An acidic protein surface poses a double problem for a binder: its carboxylates are costly to take out of water, and the nonpolar groups among them can only be covered by something of matching shape. The site considered here, on a FERM domain-containing protein (possibly a single domain of it), mixed aspartates and glutamates with aromatic and aliphatic side chains. All structures and binding outcomes below were computed, with no affinity measurement behind them.

Target sequence: MDFYQFFGKYIRVTFIDGEVMEGFCNTYNTKYDTEDELYDELTIENAKYAYFGFDESEVSKIEEIEKFDW

Starting nanobody (VHH) sequence: QVQLVESGGGLVQAGGTLKLSCAASGSIDYIERMAWYRQAPGKQRELVASIFSTGYPNYADSVKGRFTISKDNAENTLYLRMNSLKPEDTAVYYCKAAIIIRGVRQKYWGQGTQVTVSS

The two are predicted to dock like this:
């Protein structure tokens, strides 16, 4: 999965435990800039979280969605 | 301050069992995910197992059926029970936690515990 394509987009993320989250993707870090150098990372902001970082190891699916306000 | 402290590493013969612990302490609202990573000398760090707050576990293929990840929510402690250990399991094992503090999910790492499996 190419994480970079979601940077600057409104997205719906399904994690490998089945939990789903929606928000605005406001940060992208390539794996070469991460501590473990294994996984690309994205960050979502939404009504519940000001900053929710996650990496490729946690995700089963990401979908681009229409802009929404929260 | 959040701290993660691993323990339970050591020297064990092939076929043996070890149980690693990782205790989380500090000002913690919520631990959303915990994981074990390992790094052998000269190799890249790898994900061994993880467990979400929902209790959903995930394992690397190389350890499935031999290792069991679990947690104690009351103690904020993560465990890894390692059975049927092989020399290839020799590594420093690191605890990682994704912890939520006031609406921010951040990642924290322990300092590691050495596991050495002799043939």
């Amino acid at each position: 999965m190419d994480f970079y394509q979601f940077f600057g987009k409104y997205i719906r993320v399904t994690f490998i435990d089945g939990e789903v989250m929606e928000g605005f993707c406001n940060t992208y870090n390539t794996k070469y800039d991460t501590e473990d150098e294994l996984y690309d990372e994205l960050t979502i902001e939404n009504a519940k979280y000001a900053y929710f970082g996650f990496d490729e190891s946690e995700v089963s699916k990401i979908e681009e969605i229409e802009k929404f306000d929260w | 301050q959040v701290q993660l402290v691993e323990s339970g590493g050591g020297l064990v013969q092939a076929g043996g069992t070890l149980k690693l612990s990782c205790a989380a302490s500090g000002s913690i609202d919520y631990i959303e995910r915990m994981a074990w990573y390992r790094q052998a000398p000269g190799k890249q760090r790898e994900l061994v197992a993880s467990i979400f707050s929902t209790g959903y576990p995930n394992y690397a293929d190389s350890v499935k059926g031999r290792f069991t990840i679990s947690k104690d929510n009351a103690e904020n402690t993560l465990y890894l029970r390692m059975n049927s250990l092989k020399p290839e399991d020799t590594a420093v094992y690191y605890c990682k936690a994704a912890i939520i503090i006031r609406g921010v999910r951040q990642k924290y790492w322990g300092q590691g515990t050495q596991v050495t499996v002799s043939s």

Residues were numbered sequentially along each chain, not by an antibody convention. In the starting model, the binder's CDR2 loop lay against target Ile16 and Asp17, while CDR3 formed backbone hydrogen bonds with target Ala50 and Tyr51. Binder Arg33, Lys96, Arg105 and Lys107 paired with target carboxylates, and framework residues covered target Leu38. Each trial was made on, and compared with, the best design so far, called the template.

## Trial 1: K107F

Binder Lys107, in CDR3, formed a salt bridge with target Glu41. On its replacement by phenylalanine, predicted affinity decreased sharply, and the starting design remained the template. No reliable pose emerged, plausibly because a nonpolar ring could not compensate the surrounding carboxylates.

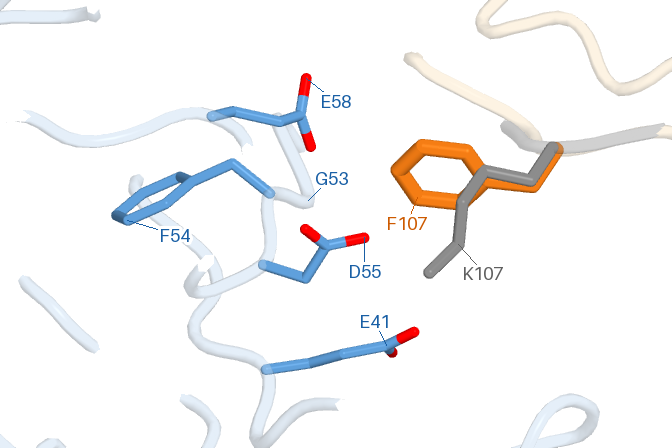
K107F laid onto the template's pose, with the old side chain gray, the new one orange, and target residues including Glu41, Asp55 and Glu58 blue. Throughout, dashed lines are the polar contacts of just the one model drawn; the discussion ignores those that don't recur across predictions.

## Trial 2: G103D

Aspartate replaced Gly103 of CDR3, whose backbone hydrogen-bonded to those of target Ala50 and Tyr51. Predicted affinity increased, and the variant became the template. Asp103 kept those bonds and rested against target Tyr49. Binder Arg105 added a backbone bond to target Gly53 and framework contacts with target Leu38 and Tyr39 grew, although binder Trp109 lost its bond to target Glu35. Being less flexible than glycine, aspartate may have steadied the loop.

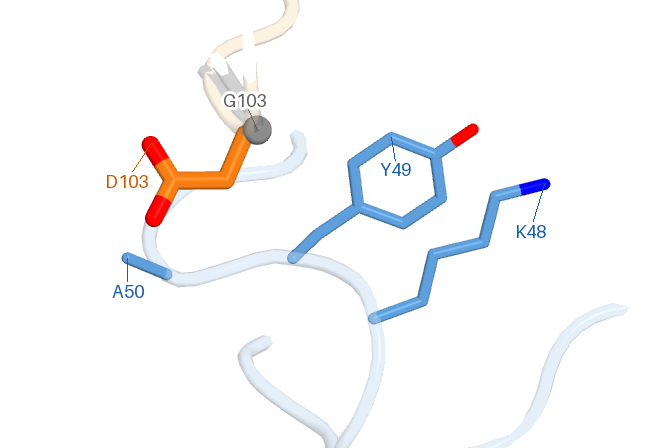
G103D beside target Lys48, Tyr49 and Ala50.

## Trial 3: R33F

Arg33 of CDR1, which hydrogen-bonded to target Ser57 and formed a salt bridge with target Glu58, became phenylalanine. Predicted affinity was essentially unchanged, and the template was kept. The ring still lay against Glu58 but made neither polar interaction. New salt bridges, from binder Arg45 to target Asp36 and binder Lys107 to target Glu37, may have offset the losses.

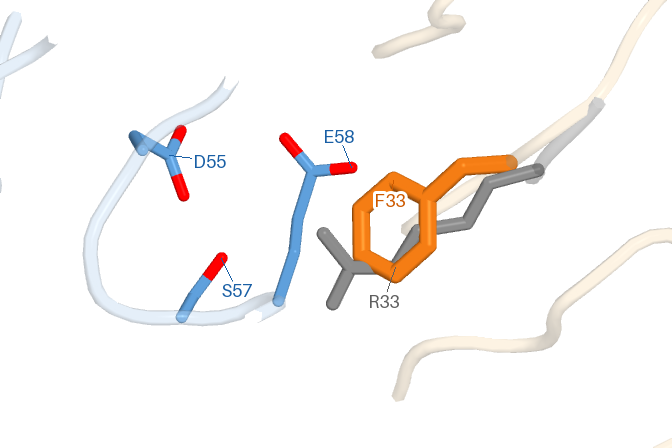
R33F near target Asp55, Ser57 and Glu58.

## Trial 4: F52Y

Phe52 of CDR2 sat against target Phe15, Ile16, Asp17 and Glu58. Its replacement by tyrosine was predicted to diminish binding greatly. The complex could not be modelled with confidence, which suggested that this spot lacked either room or a suitable partner for the added hydroxyl.

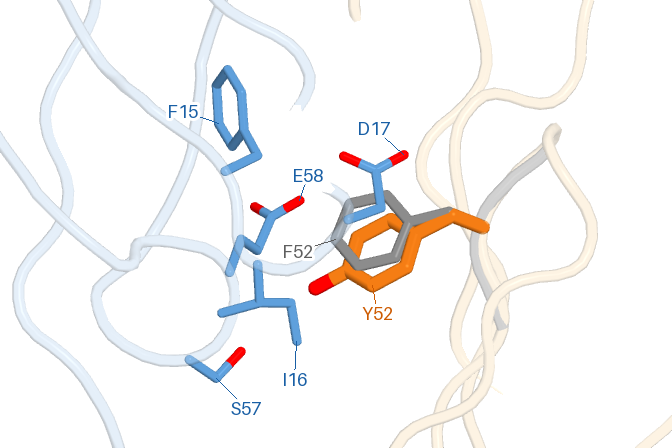
F52Y laid onto the template's pose, near target Phe15, Ile16, Asp17 and Glu58.

## Trial 5: R33Q/Y56F

Glutamine replaced binder Arg33, the partner of target Ser57 and Glu58, and phenylalanine replaced CDR2 Tyr56, which covered target Ile16 and Asp17. Predicted affinity decreased. Phe56 retained that packing, Gln33 touched only Glu58, and binder Lys107 traded target Asp36 and Glu41 for Asp55 and Glu58. Since arginine had proved dispensable in trial 3, the missing tyrosine hydroxyl was a possible cause, but neither replacement was tested alone.

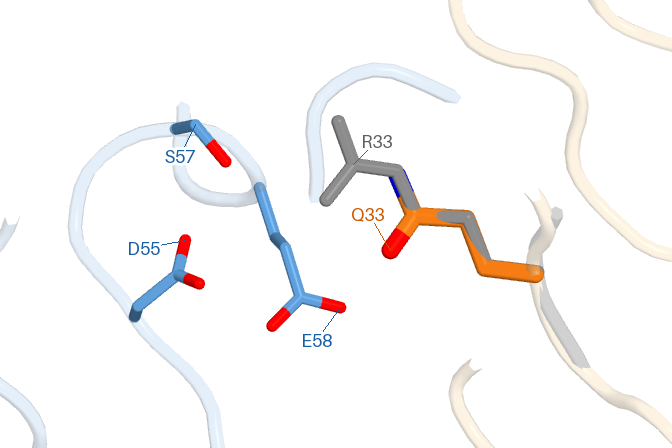
R33Q with target Asp55, Ser57 and Glu58.

## Trial 6: D103Q

Binder Asp103, which touched target Tyr49 and paired with the backbone of Ala50 and Tyr51, was changed to glutamine. This was predicted to diminish binding. Gln103 preserved those contacts and added packing and a hydrogen bond to target Lys48, but the pose shifted and binder Trp109 no longer lay against target Asp36. The local gain may have come at the expense of the overall fit.

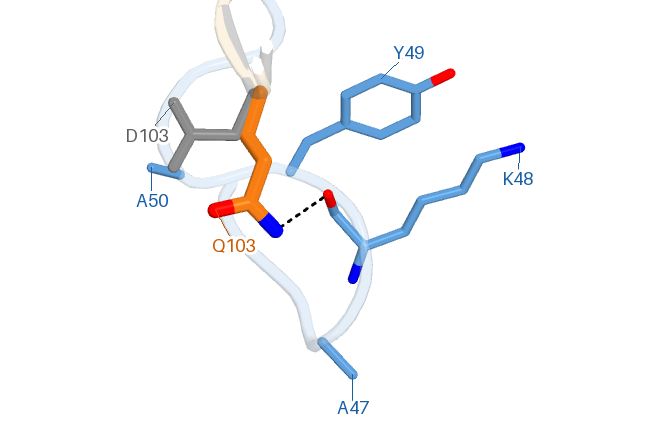
D103Q alongside target Ala47, Lys48, Tyr49 and Ala50.

## Trial 7: F52L/D103E

Leucine replaced binder Phe52, which contacted target Phe15 to Asp17 and Glu58, while glutamate replaced binder Asp103 beside target Tyr49. A large decrease in predicted affinity followed. Glu103 reproduced the aspartate's contacts, whereas Leu52 only grazed Asp17, and binder Arg33 and Thr54 lost hydrogen bonds. This pointed to poorer filling at position 52, although the two effects were not separated.

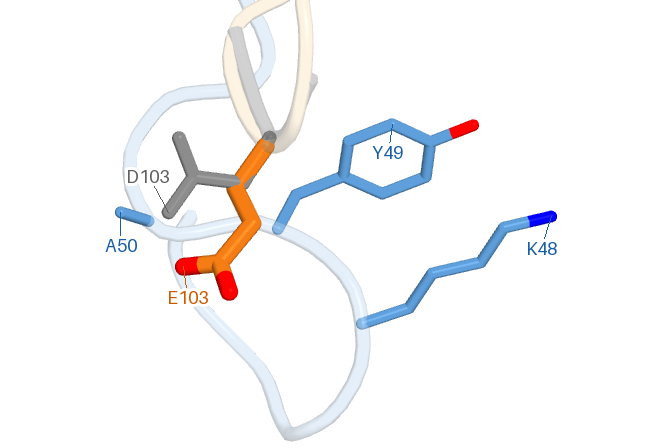
D103E next to target Lys48, Tyr49 and Ala50.

## Trial 8: T54S

Thr54 of CDR2 hydrogen-bonded to target Asp17 and leaned on target Glu19. Serine left predicted affinity about where it was and was not adopted. The hydrogen bond survived while the Glu19 contact disappeared, so the threonine methyl apparently contributed little.

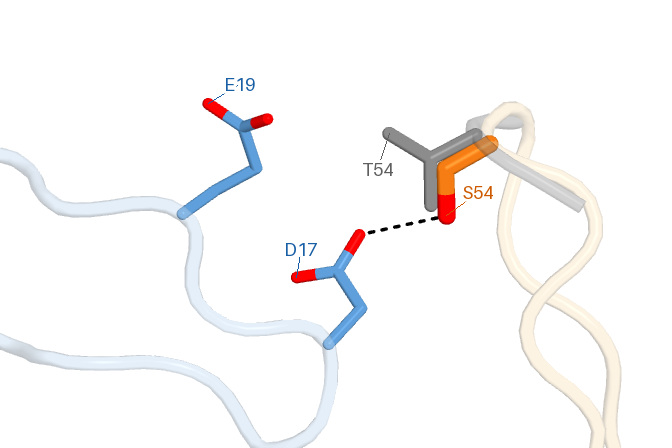
T54S with target Asp17 and Glu19.

## Trial 9: D103V

Valine took the place of binder Asp103, next to target Tyr49, Ala50 and Tyr51. Predicted affinity decreased steeply, and no dependable pose was found. Valine branches at its beta carbon and disfavors some turn conformations open to glycine and aspartate, so it may have disturbed the backbone pairing.

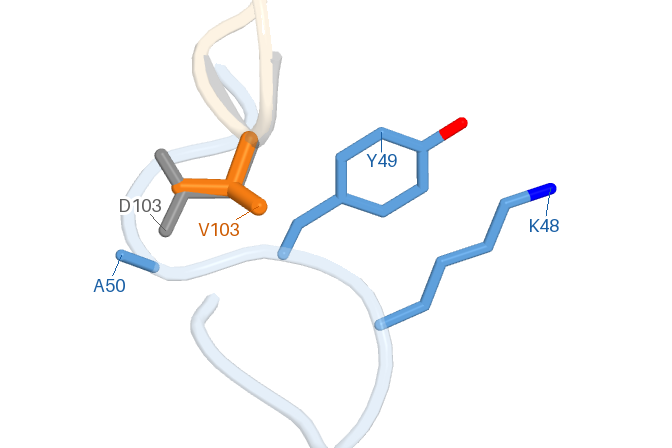
D103V near target Lys48, Tyr49 and Ala50.

## Trial 10: Y56F/V104E

Binder Tyr56, lying over target Ile16 and Asp17, became phenylalanine, and CDR3 Val104, lying against target Tyr51, became glutamate. Together they were predicted to diminish binding severely, leaving the binder without a credible placement. Exchanging a nonpolar contact for a carboxylate on an acidic target could explain this, but Y56F had also been present in the decrease of trial 5.

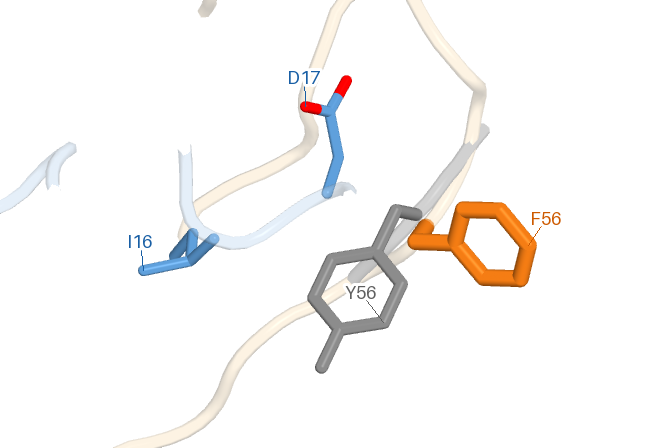
Y56F laid onto the template's pose, beside target Ile16 and Asp17.

## Trial 11: F52L/D103M

Leucine was again substituted for binder Phe52 at the patch around target Ile16, this time with methionine for binder Asp103 beside target Tyr49. Predicted affinity decreased greatly, and the pose was too uncertain to interpret. The replacement shared with trial 7 cast suspicion on leucine without clearing methionine.

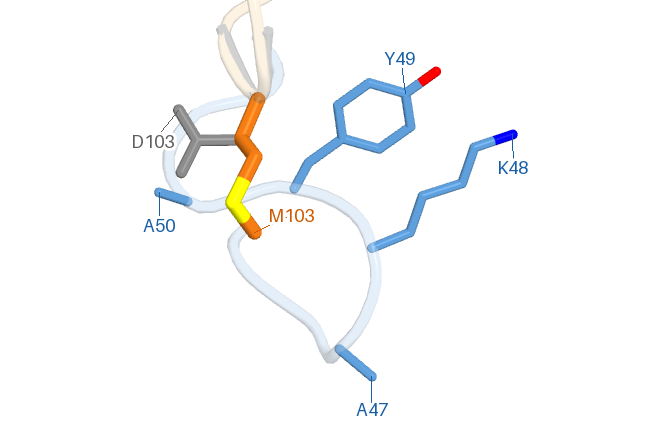
D103M with target Ala47, Lys48, Tyr49 and Ala50.

## Trial 12: Y56W

Binder Tyr56, in contact with target Ile16 and Asp17, was enlarged to tryptophan. The result was a large decrease in predicted affinity, with no well-defined complex. The indole may have been too bulky, or unable to stand in for the phenolic hydroxyl.

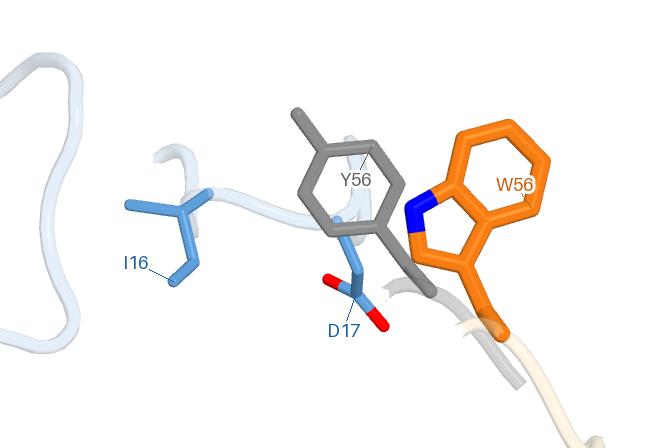
Y56W near target Ile16 and Asp17.

## Trial 13: F52W

Tryptophan replaced binder Phe52 amid target Phe15, Ile16, Asp17 and Glu58. It was predicted to diminish binding strongly, and it gave no trustworthy pose. Taken with the tyrosine and leucine variants, this suggested a site matched closely to a plain phenyl ring.

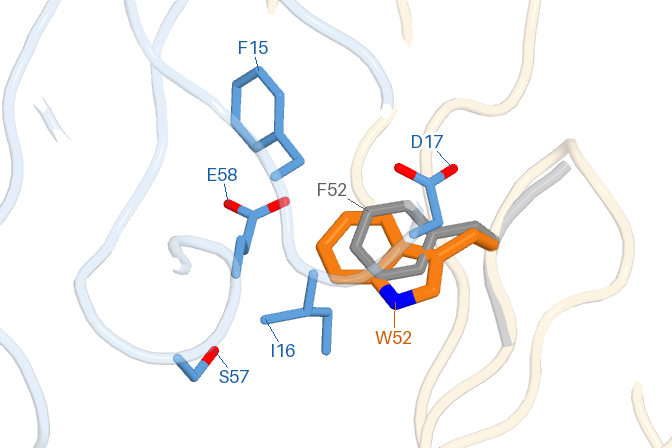
F52W laid onto the template's pose, among target Phe15, Ile16, Asp17 and Glu58.

## Trial 14: R33F/N58T

Phenylalanine replaced binder Arg33, the partner of target Ser57 and Glu58, and threonine replaced CDR2 Asn58, which touched target Ile16. The pair was predicted to boost binding, and both joined G103D in the template. Phe33 lay against target Glu58 and Thr58 against target Ile16. Binder Tyr37 and Arg45 gained hydrogen bonds to target Ser57 and Tyr39, respectively, while some packing on target Leu38 and the bond from binder Thr54 to target Asp17 were lost. Because R33F alone had been neutral, the gain probably required Thr58, by itself or in concert with Phe33.

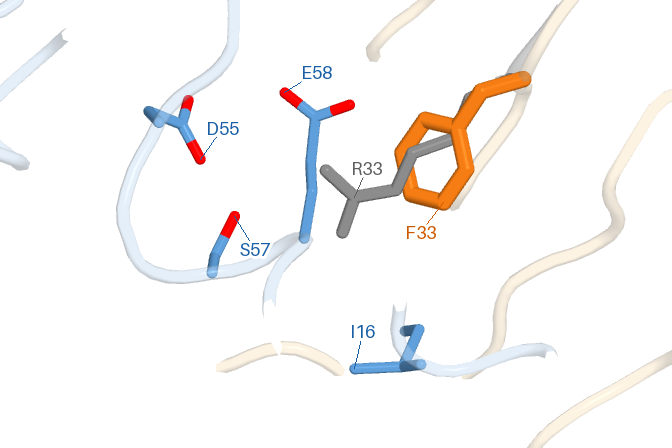
R33F with target Ile16, Asp55, Ser57 and Glu58.

## Trial 15: F52Y

In the new template, binder Phe52 contacted target Phe15, Ile16 and Asp17, and tyrosine was tried in its place. Predicted affinity decreased sharply. Tyr52 retained only the Asp17 contact, while binder Thr54 and Tyr56 lost their packing against target Glu19 and Asp17, respectively. The hydroxyl seemed to unseat neighboring parts of CDR2.

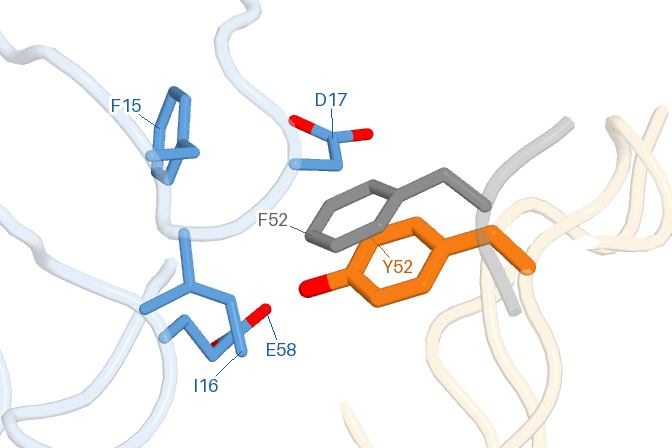
F52Y beside target Phe15, Ile16, Asp17 and Glu58.

## Trial 16: D103R

Binder Asp103, now engaged only through backbone bonds to target Ala50 and Tyr51, became arginine. The charge reversal was predicted to diminish binding. Arg103 kept those bonds, reached the backbone of target Ala47 and Lys48, and lay along Tyr49 and Ala50. However, binder Phe33 and Tyr37 parted from target Glu58 and Ser57. As with glutamine, a longer side chain apparently gained nearby contacts at the cost of distant ones.

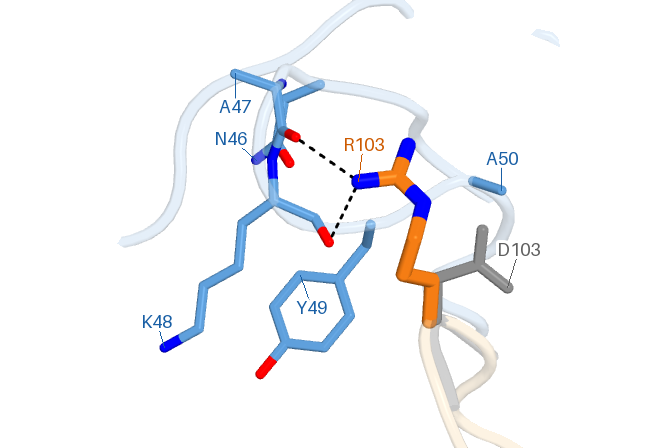
D103R alongside target Asn46 through Ala50.

## Trial 17: E32D

Glu32 of CDR1, which had no persistent target contact in the template, was shortened to aspartate. Predicted affinity increased, and the replacement was kept. Asp32 only brushed target Phe52. Binder Tyr37 and Gln44 returned to target Leu38, and Gln44 bonded to the backbone of target Glu37, while the framework bonds gained in trial 14 disappeared. The shorter acid may have eased repulsion from target Glu58, which lay near binder Glu32 in the starting model, but the contacts did not establish a cause.

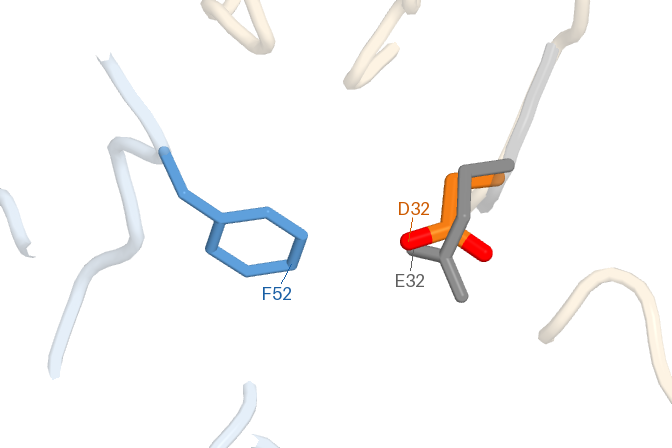
E32D near target Phe52.

## What the site favored

The best design overall was G103D/R33F/N58T/E32D. It had a confidently modelled interface and was predicted to bind far better than the starting nanobody.

Final sequence: QVQLVESGGGLVQAGGTLKLSCAASGSIDYIDFMAWYRQAPGKQRELVASIFSTGYPTYADSVKGRFTISKDNAENTLYLRMNSLKPEDTAVYYCKAAIIIRDVRQKYWGQGTQVTVSS

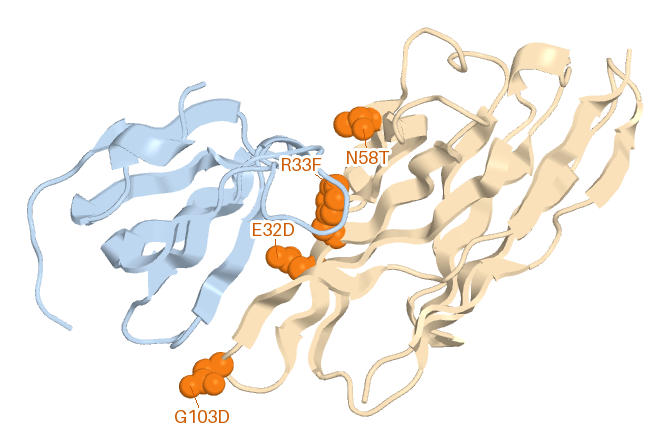
The whole final complex, with the target pale blue, the binder pale orange, and side chains that differ from the start as orange spheres.

The predictions favored a closely fitted CDR2 over target Ile16 and Asp17. Binder position 52 called for phenylalanine, since every variant with tyrosine, tryptophan or leucine there fared far worse. Tyrosine was best left at binder position 56, although phenylalanine was tested only in pairs. Either small hydroxyl side chain served at 54.

In CDR3, the models favored backbone pairing with target Ala50, Tyr51 and Gly53, with aspartate at binder position 103 and nonpolar Val104 against Tyr51. Binder Lys96, Arg105 and Lys107 supplied positive charge for target Asp55, Glu58, Asp36 and Glu41, though only Lys107 was probed. The framework covered the target loop from Asp36 to Tyr39. At the margins, the preferred binder combination was Asp32, Phe33 and Thr58, of which only Phe33 made a firm final contact.

The changes to avoid, on these predictions, were reshaping the CDR2 rings, exchanging Lys107 for a nonpolar ring, and placing a long or beta-branched side chain at binder position 103, even one that added contacts or complemented the target's negative charge.